Side-chain changes in a nanobody designed against a PilZ domain protein

The starting design is a 114-residue nanobody (VHH) that rests on the strands and adjoining loops of a PilZ domain-containing protein from Nitrospirota. All structures and outcomes here are computed rather than measured, and real binding may differ.

Target sequence: MEGRKHTRFAVQLPVSFSGDQLSDGGTILNVSAEGCAITSDTVVGVAVYLQLTMQLREREEPVQVDLAAVRWVSKSRFGVEFIKIRPEEGERLKKFVKVLESTT

Starting binder sequence: QVQLVESGGGLVQAEGSLRLSCLVSGDTFRYFSYGWYRQAPGKQREFVARILYDDSTKYADSVRGRFTISKDNSKKTLYLQMGSLQPEDTAVYYCRLVAEGEYWGQGTQVTVSS

Structure prediction before any mutation:
Amino acid sequence: MEGRKHTRFAVQLPVSFSGDQLSDGGTILNVSAEGCAITSDTVVGVAVYLQLTMQLREREEPVQVDLAAVRWVSKSRFGVEFIKIRPEEGERLKKFVKVLESTT
Amino acid sequence: QVQLVESGGGLVQAEGSLRLSCLVSGDTFRYFSYGWYRQAPGKQREFVARILYDDSTKYADSVRGRFTISKDNSKKTLYLQMGSLQPEDTAVYYCRLVAEGEYWGQGTQVTVSS
């Protein structure tokens, strides 16, 4: 009946990802300068490498990660480590993460 | 909060067409990715189509070339245009928002008669 009192969007940010014979999208559940957790309806495997396009702010260009490694998978969720990111993209990511830290 | 409400289902003859709609409540409609799934009697729910926040699309092989997913950001509405319908397309069709909390609509019945 009334089990809805806690339905909300915490930190949910759009992401698309691509790899060898794989291309889809999902939602970032958390992010740091070093990695993020993603939920998706597409199954990925541990040790898979992906390119990521992360829409961190609605009205800004997405942040690109050239290489990210899938480190864990649990049901529809997986975590990645950012392996290769261009310096300017990395600075944009760090600034965003600082905003998250200051507002949480 | 997000609510999803499907409409447009019904009875249609084989080879016919039907357009499903999903009205999405909320201020950030264009910010997310959305999909259509379906469940036929006695079967598990299966993926039909997905449209990402950047408007790129993905389709199940069984519907590629016959179905088209789209959205209208101003109307906060997701669409599924279904053409060349076959009896095998008979199912309840569900609208889905890809987000924490896994939001689904209540479903709309599509029945394709031979």

Numbering runs sequentially along each chain, without an antibody scheme. In the binder's CDR1, Tyr31 lies against target Leu13, Pro14 and Glu58. In CDR2, Tyr53 covers target Pro14, Val15 and Gln55, while Arg50, Leu52 and Lys58 surround target Asp24. Target Asp41 is held by Arg50, framework Tyr37 and CDR3 Arg96. Further along CDR3, Val98 meets target Thr27 and Glu100 pairs with target Arg77. Each candidate is made from, and compared with, the best design so far, called the template.

The first candidate combines R50Y and V98N. Binder Arg50 forms salt bridges with target Asp24 and Asp41, and the Val98 backbone hydrogen-bonds to target Thr27. The pair seems to diminish predicted affinity greatly. No reliable pose emerges. Removing a positive charge beside acidic residues is a plausible cause, but the two changes cannot be separated.

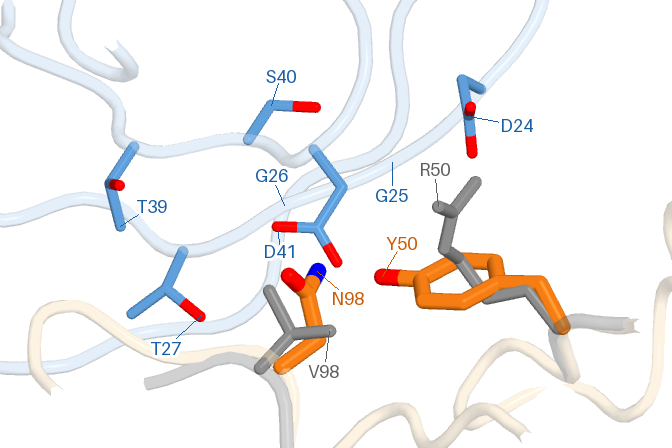
R50Y and V98N laid onto the template's pose near target Asp24, Thr27 and Asp41, with old side chains gray, new ones orange and target residues blue. Dashes in these pictures mark polar contacts in a single prediction; the description keeps to bonds found in a majority of the models.

V98R alone replaces the valine whose backbone bonds to target Thr27. This variant loses predicted affinity, and the template stays. Its placement is uncertain, so no contacts explain the loss.

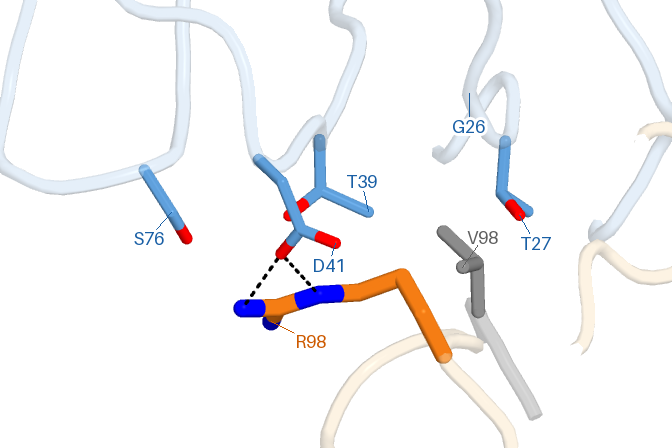
V98R near target Thr27, Thr39 and Asp41.

Y31L and F32R alter CDR1, where Tyr31 touches target Leu13, Pro14 and Glu58 and Phe32 grazes target Gln12. The result is a predicted affinity gain, and this candidate becomes the template. Leu31 keeps only the Glu58 contact, Arg32 still just brushes Gln12, and binder Tyr53 now reaches target Ser16. A smaller residue at 31 may let CDR2 settle closer, although neither change can be credited alone.

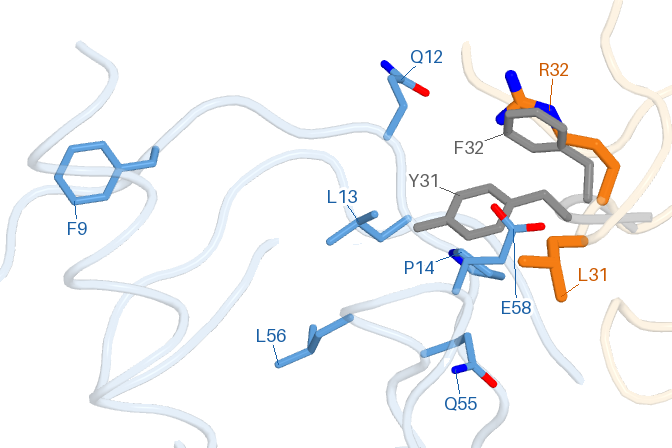
Y31L and F32R near target Gln12, Leu13, Pro14 and Glu58.

R50L replaces an arginine that, in this template, lies against target Asp24 and pairs with its charge. Introducing it sharply lowers predicted affinity. The model finds no dependable pose, probably because leucine offers the carboxylate neither a countercharge nor a hydrogen bond.

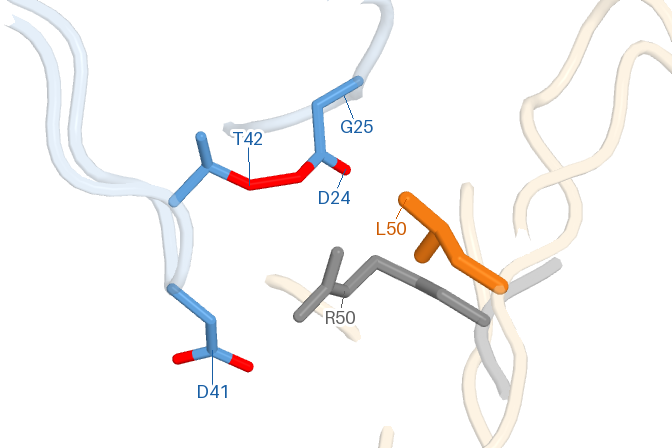
R50L near target Asp24 and Asp41.

E100L changes the CDR3 glutamate that rests on target Leu29 and forms a salt bridge with target Arg77. It appears to diminish modelled affinity severely, leaving the complex poorly defined. Leucine could in principle pack against Leu29, so the missing charge pair is the likelier cause.

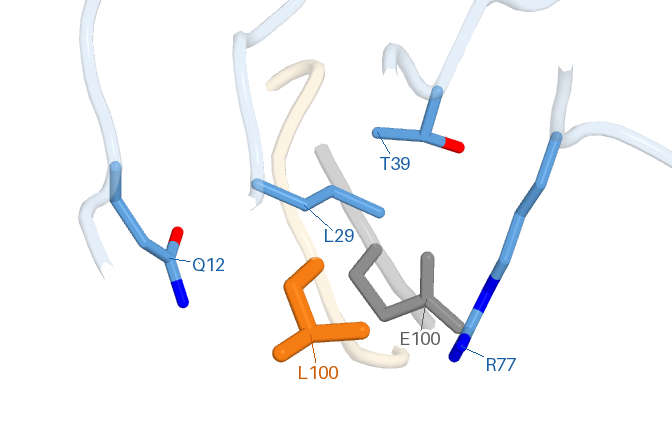
E100L near target Leu29 and Arg77.

R32E and A99P affect marginal contacts, since binder Arg32 only skims target Gln12, and Ala99 target Thr27 and Thr39. The variant is predicted to lose much of its affinity and has no settled pose. Proline might distort the backbone between binder Val98 and Glu100, or the added negative charge might suit this acidic surface poorly.

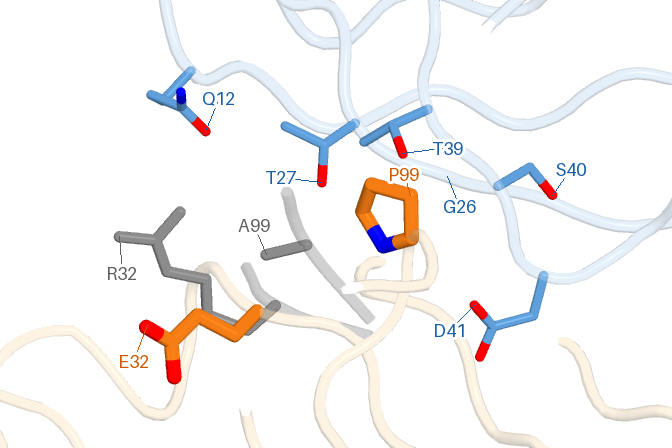
R32E and A99P laid onto the template's pose near target Gln12, Thr27 and Thr39.

Y53F removes the hydroxyl from binder Tyr53, which contacts target Pro14, Val15, Ser16 and Gln55 and hydrogen-bonds to the backbone of target Thr53. The prediction is a gain in affinity, and the change joins the template. Phe53 keeps that packing and now lies against Thr53 too, while binder Asp54 gains a hydrogen bond to Ser16. A snugly seated ring seems worth more here than the hydroxyl's bond.

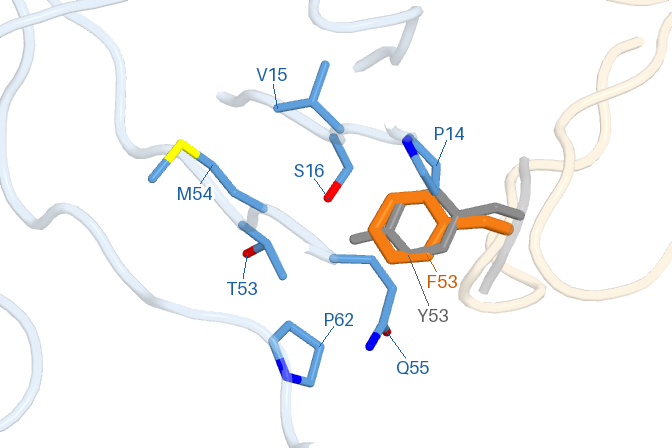
Y53F among target Pro14, Val15, Ser16, Thr53 and Gln55.

R50I replaces the arginine that now bridges to both target Asp24 and Asp41. Introducing it lowers expected affinity by a wide margin. No trustworthy pose results and, as with leucine, a hydrocarbon side chain appears ill suited to these carboxylates.

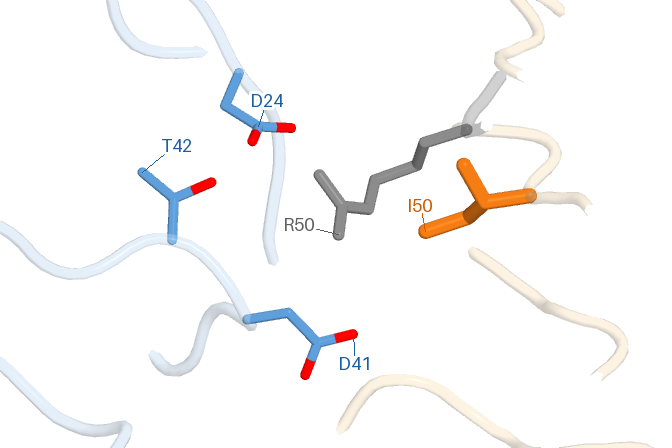
R50I near target Asp24, Asp41 and Thr42.

L31Q puts a polar amide where binder Leu31 rests against target Gln55 and Glu58. It seems to diminish predicted affinity. Gln31 touches the same residues, but a salt bridge from binder Arg30 to Glu58 disappears. Leucine may fit better against the aliphatic parts of these target side chains.

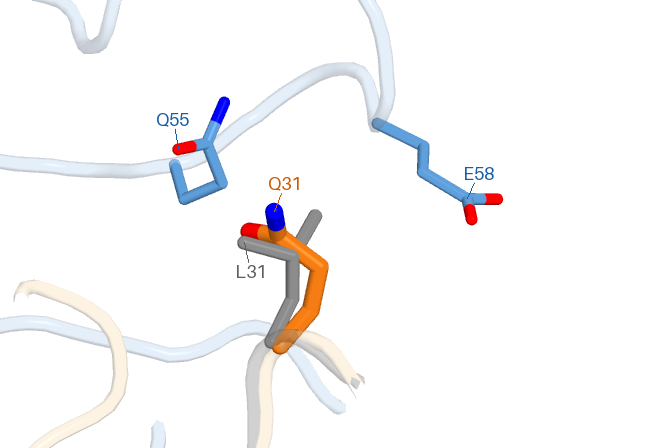
L31Q beside target Gln55 and Glu58.

L31T and E100M together replace the leucine on target Gln55 and Glu58 and the glutamate on target Leu29 and Arg77. The variant loses computed affinity. Thr31 retains the packing and, along with binder Thr28, hydrogen-bonds to Glu58, while Met100 lies on target Gln12 and Leu29. However, the salt bridge to Arg77 is gone, as are those from binder Arg30 to Glu58 and from binder Arg96 to target Asp41. The new contacts apparently fail to compensate.

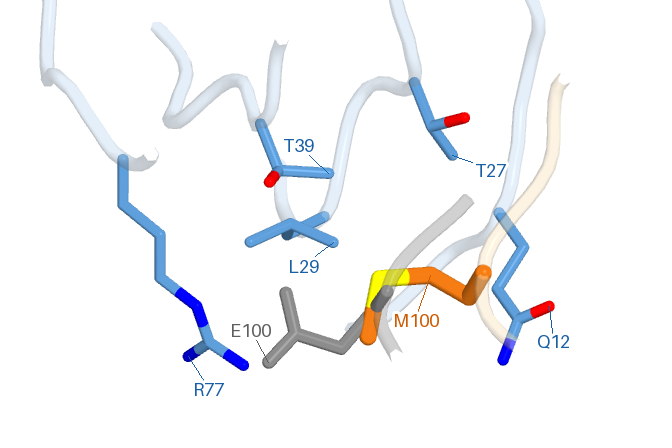
E100M near target Gln12, Leu29 and Arg77.

F53L substitutes a branched side chain for the ring covering target Pro14, Val15, Ser16, Thr53 and Gln55. A large predicted affinity loss follows. The binder cannot be placed reliably, which suggests that hydrophobicity without the ring's broad, flat face is insufficient.

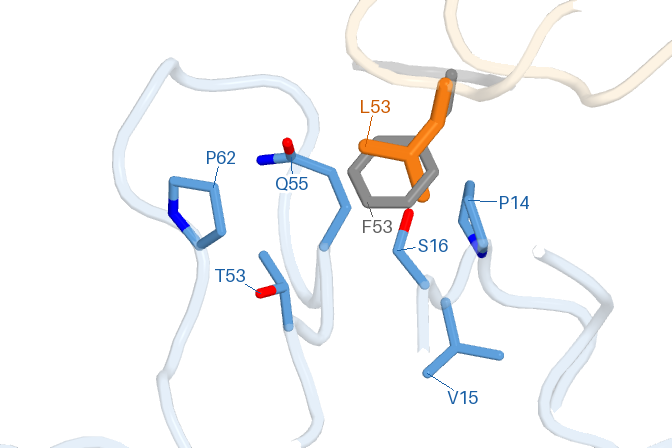
F53L among target Pro14, Val15, Ser16, Thr53 and Gln55.

R96Y and E100T remove the CDR3 charges that pair with target Asp41 and Arg77, respectively. Introducing them greatly lowers predicted affinity. Neither new residue keeps a stable contact, and the backbone bond from binder Val98 to target Thr27 is lost. CDR3 seems to release the target without its charged anchors.

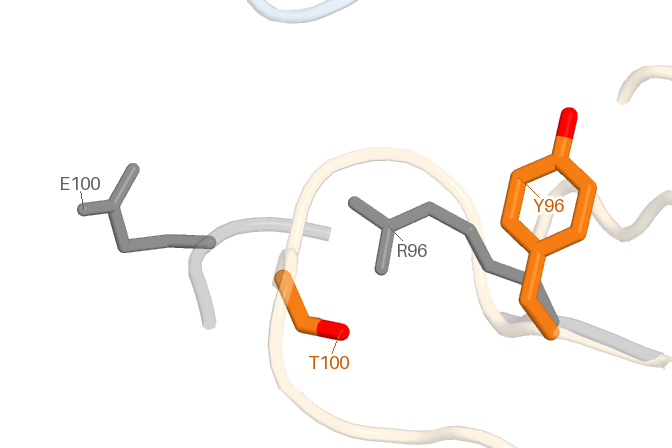
R96Y and E100T, with the old binder laid onto the new pose and no target residue close enough to draw.

F53V shortens the binder side chain that spans target Pro14 to Ser16, Thr53 and Gln55. It appears to diminish computed affinity drastically, and no clear pose is found. Valine is probably too small to cover this patch.

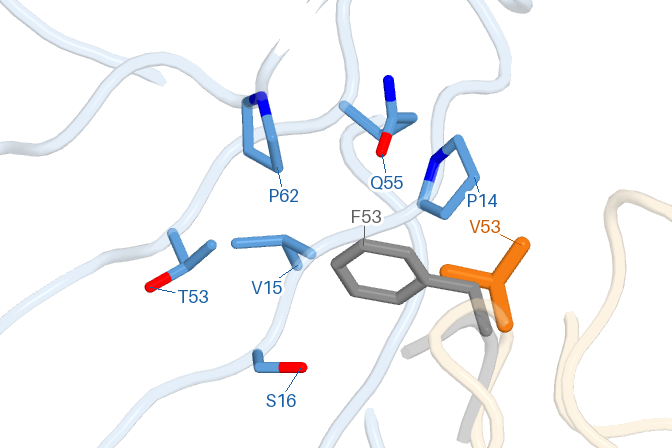
F53V among target Pro14, Ser16, Thr53 and Gln55.

F53Q exchanges the same ring, on the same patch, for a flexible polar side chain. The variant loses a great deal of predicted affinity. Gln53 reaches only target Pro14 and Val15, and the links from binder Asp54 to target Ser16 and binder Arg50 to target Asp41 vanish. The ring may therefore also position the rest of CDR2.

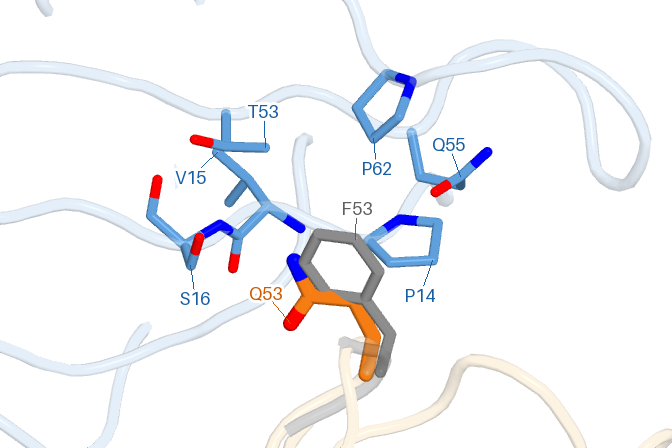
F53Q among target Pro14, Val15, Ser16 and Gln55.

S33N lengthens a CDR1 serine that has no lasting contact with the target. The outcome is a predicted affinity gain, and the change is carried forward. Asn33 hydrogen-bonds to the backbone of target Gly26, which serine is presumably too short to reach. This seems to outweigh the loss of salt bridges from binder Arg30 to target Glu58 and binder Arg50 to target Asp41.

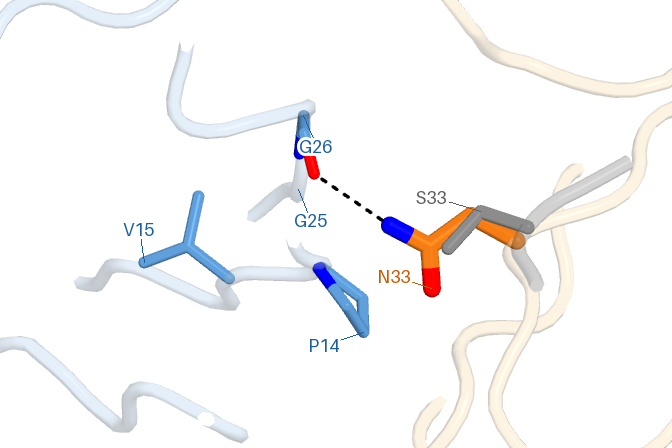
S33N near target Gly25 and Gly26.

V98R is applied to this new template, where the valine's backbone still bonds to target Thr27. Introducing it strongly lowers modelled affinity. Arg98 keeps that bond, hydrogen-bonds to target Thr39, touches Ser40 and pairs with Asp41. Yet binder Glu100 leaves target Leu29 and Arg77 for Gln12, and binder Glu102 approaches the like charge of Asp41. The arginine's contacts seem to come at the cost of displacing its loop.

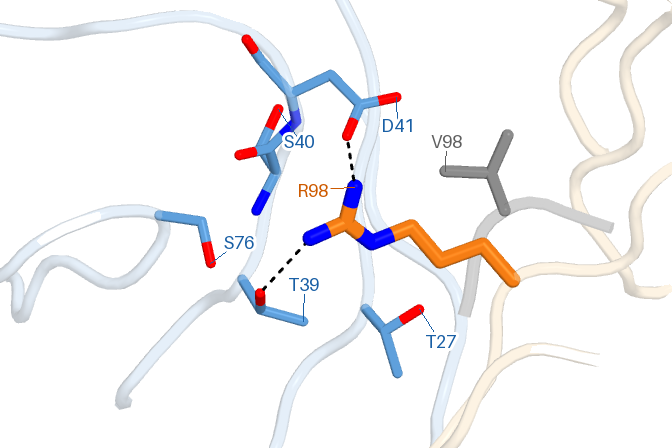
V98R near target Thr27, Thr39, Ser40 and Asp41.

R50K keeps the positive charge of the arginine paired with target Asp24. It seems to diminish predicted affinity. Lys50 bridges to both Asp24 and target Asp41, so its own contacts do not explain the result. The backbone bond from binder Val98 to target Thr27 is lost, perhaps through a small shift in the pose.

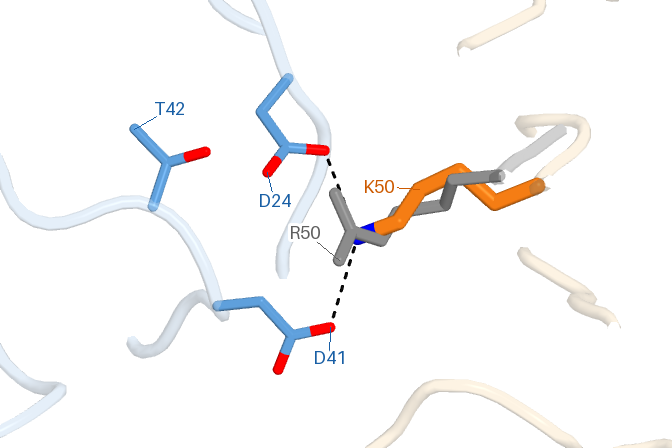
R50K near target Asp24 and Asp41.

F53V recurs on a template whose ring touches target Pro62 as well as Pro14, Val15, Ser16, Thr53 and Gln55. The variant again loses much of its predicted affinity and lacks a reliable pose. The bond made by binder Asn33 apparently cannot make up for the missing ring.

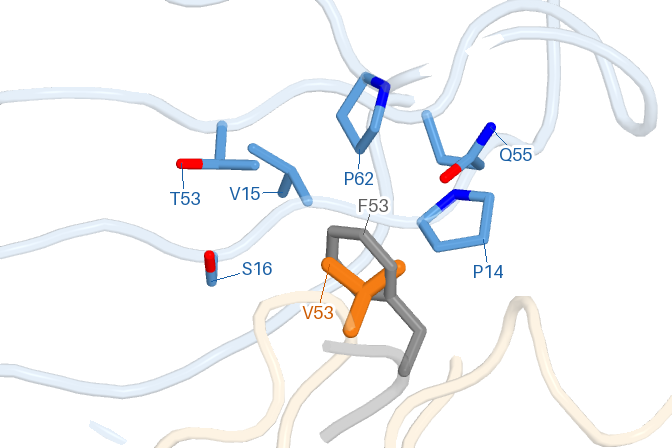
F53V among target Pro14, Thr53, Gln55 and Pro62.

L31T and R50N replace the leucine against target Gln55 and Glu58 and the arginine on target Asp24. The result is a predicted affinity loss. Thr31 adds a hydrogen bond to Glu58, Asn50 holds Asp24 by a hydrogen bond in place of the salt bridge, and binder Leu52 loses contact with Asp24. A weaker hold on that aspartate is a reasonable explanation, though either change may contribute.

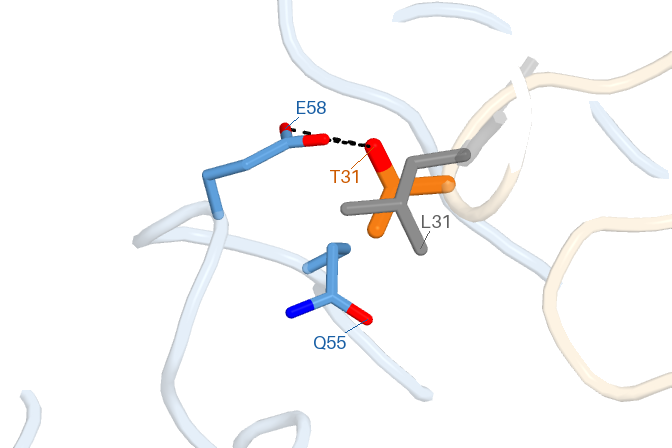
L31T beside target Gln55 and Glu58.

The best design overall carries Y31L, F32R, S33N and Y53F. It is predicted to bind far better than the starting design, with moderate confidence in the modelled interface.

Final binder sequence: QVQLVESGGGLVQAEGSLRLSCLVSGDTFRLRNYGWYRQAPGKQREFVARILFDDSTKYADSVRGRFTISKDNSKKTLYLQMGSLQPEDTAVYYCRLVAEGEYWGQGTQVTVSS

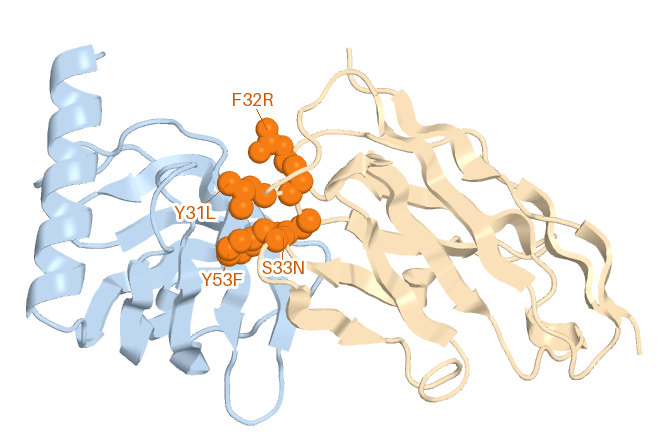
The final complex, with the target pale blue, the binder pale orange and side chains that differ from the start as orange spheres.

For this target, the predictions favor an aromatic ring at binder position 53, preferably phenylalanine, over target Pro14, Val15, Ser16, Thr53, Gln55 and Pro62. They favor asparagine at 33 to reach the backbone of target Gly26, and leucine at 31 against target Gln55 and Glu58, although leucine's advantage over tyrosine is seen only together with F32R. The charged positions do best with arginine at 50 facing target Asp24, arginine at 96 facing target Asp41 and glutamate at 100 facing target Arg77, with Arg96 changed only as part of a pair. Binder Tyr37, Leu52, Asp54 and Lys58 also contribute contacts but remain untested.

The predictions disfavor smaller, non-aromatic residues at 53, hydrophobic residues at 50, where even lysine falls short, and removal of the charge at 100. They also favor keeping valine at 98, with its backbone bond to target Thr27, over a long arginine. Added contacts tend not to help when CDR3 gives up its existing ones.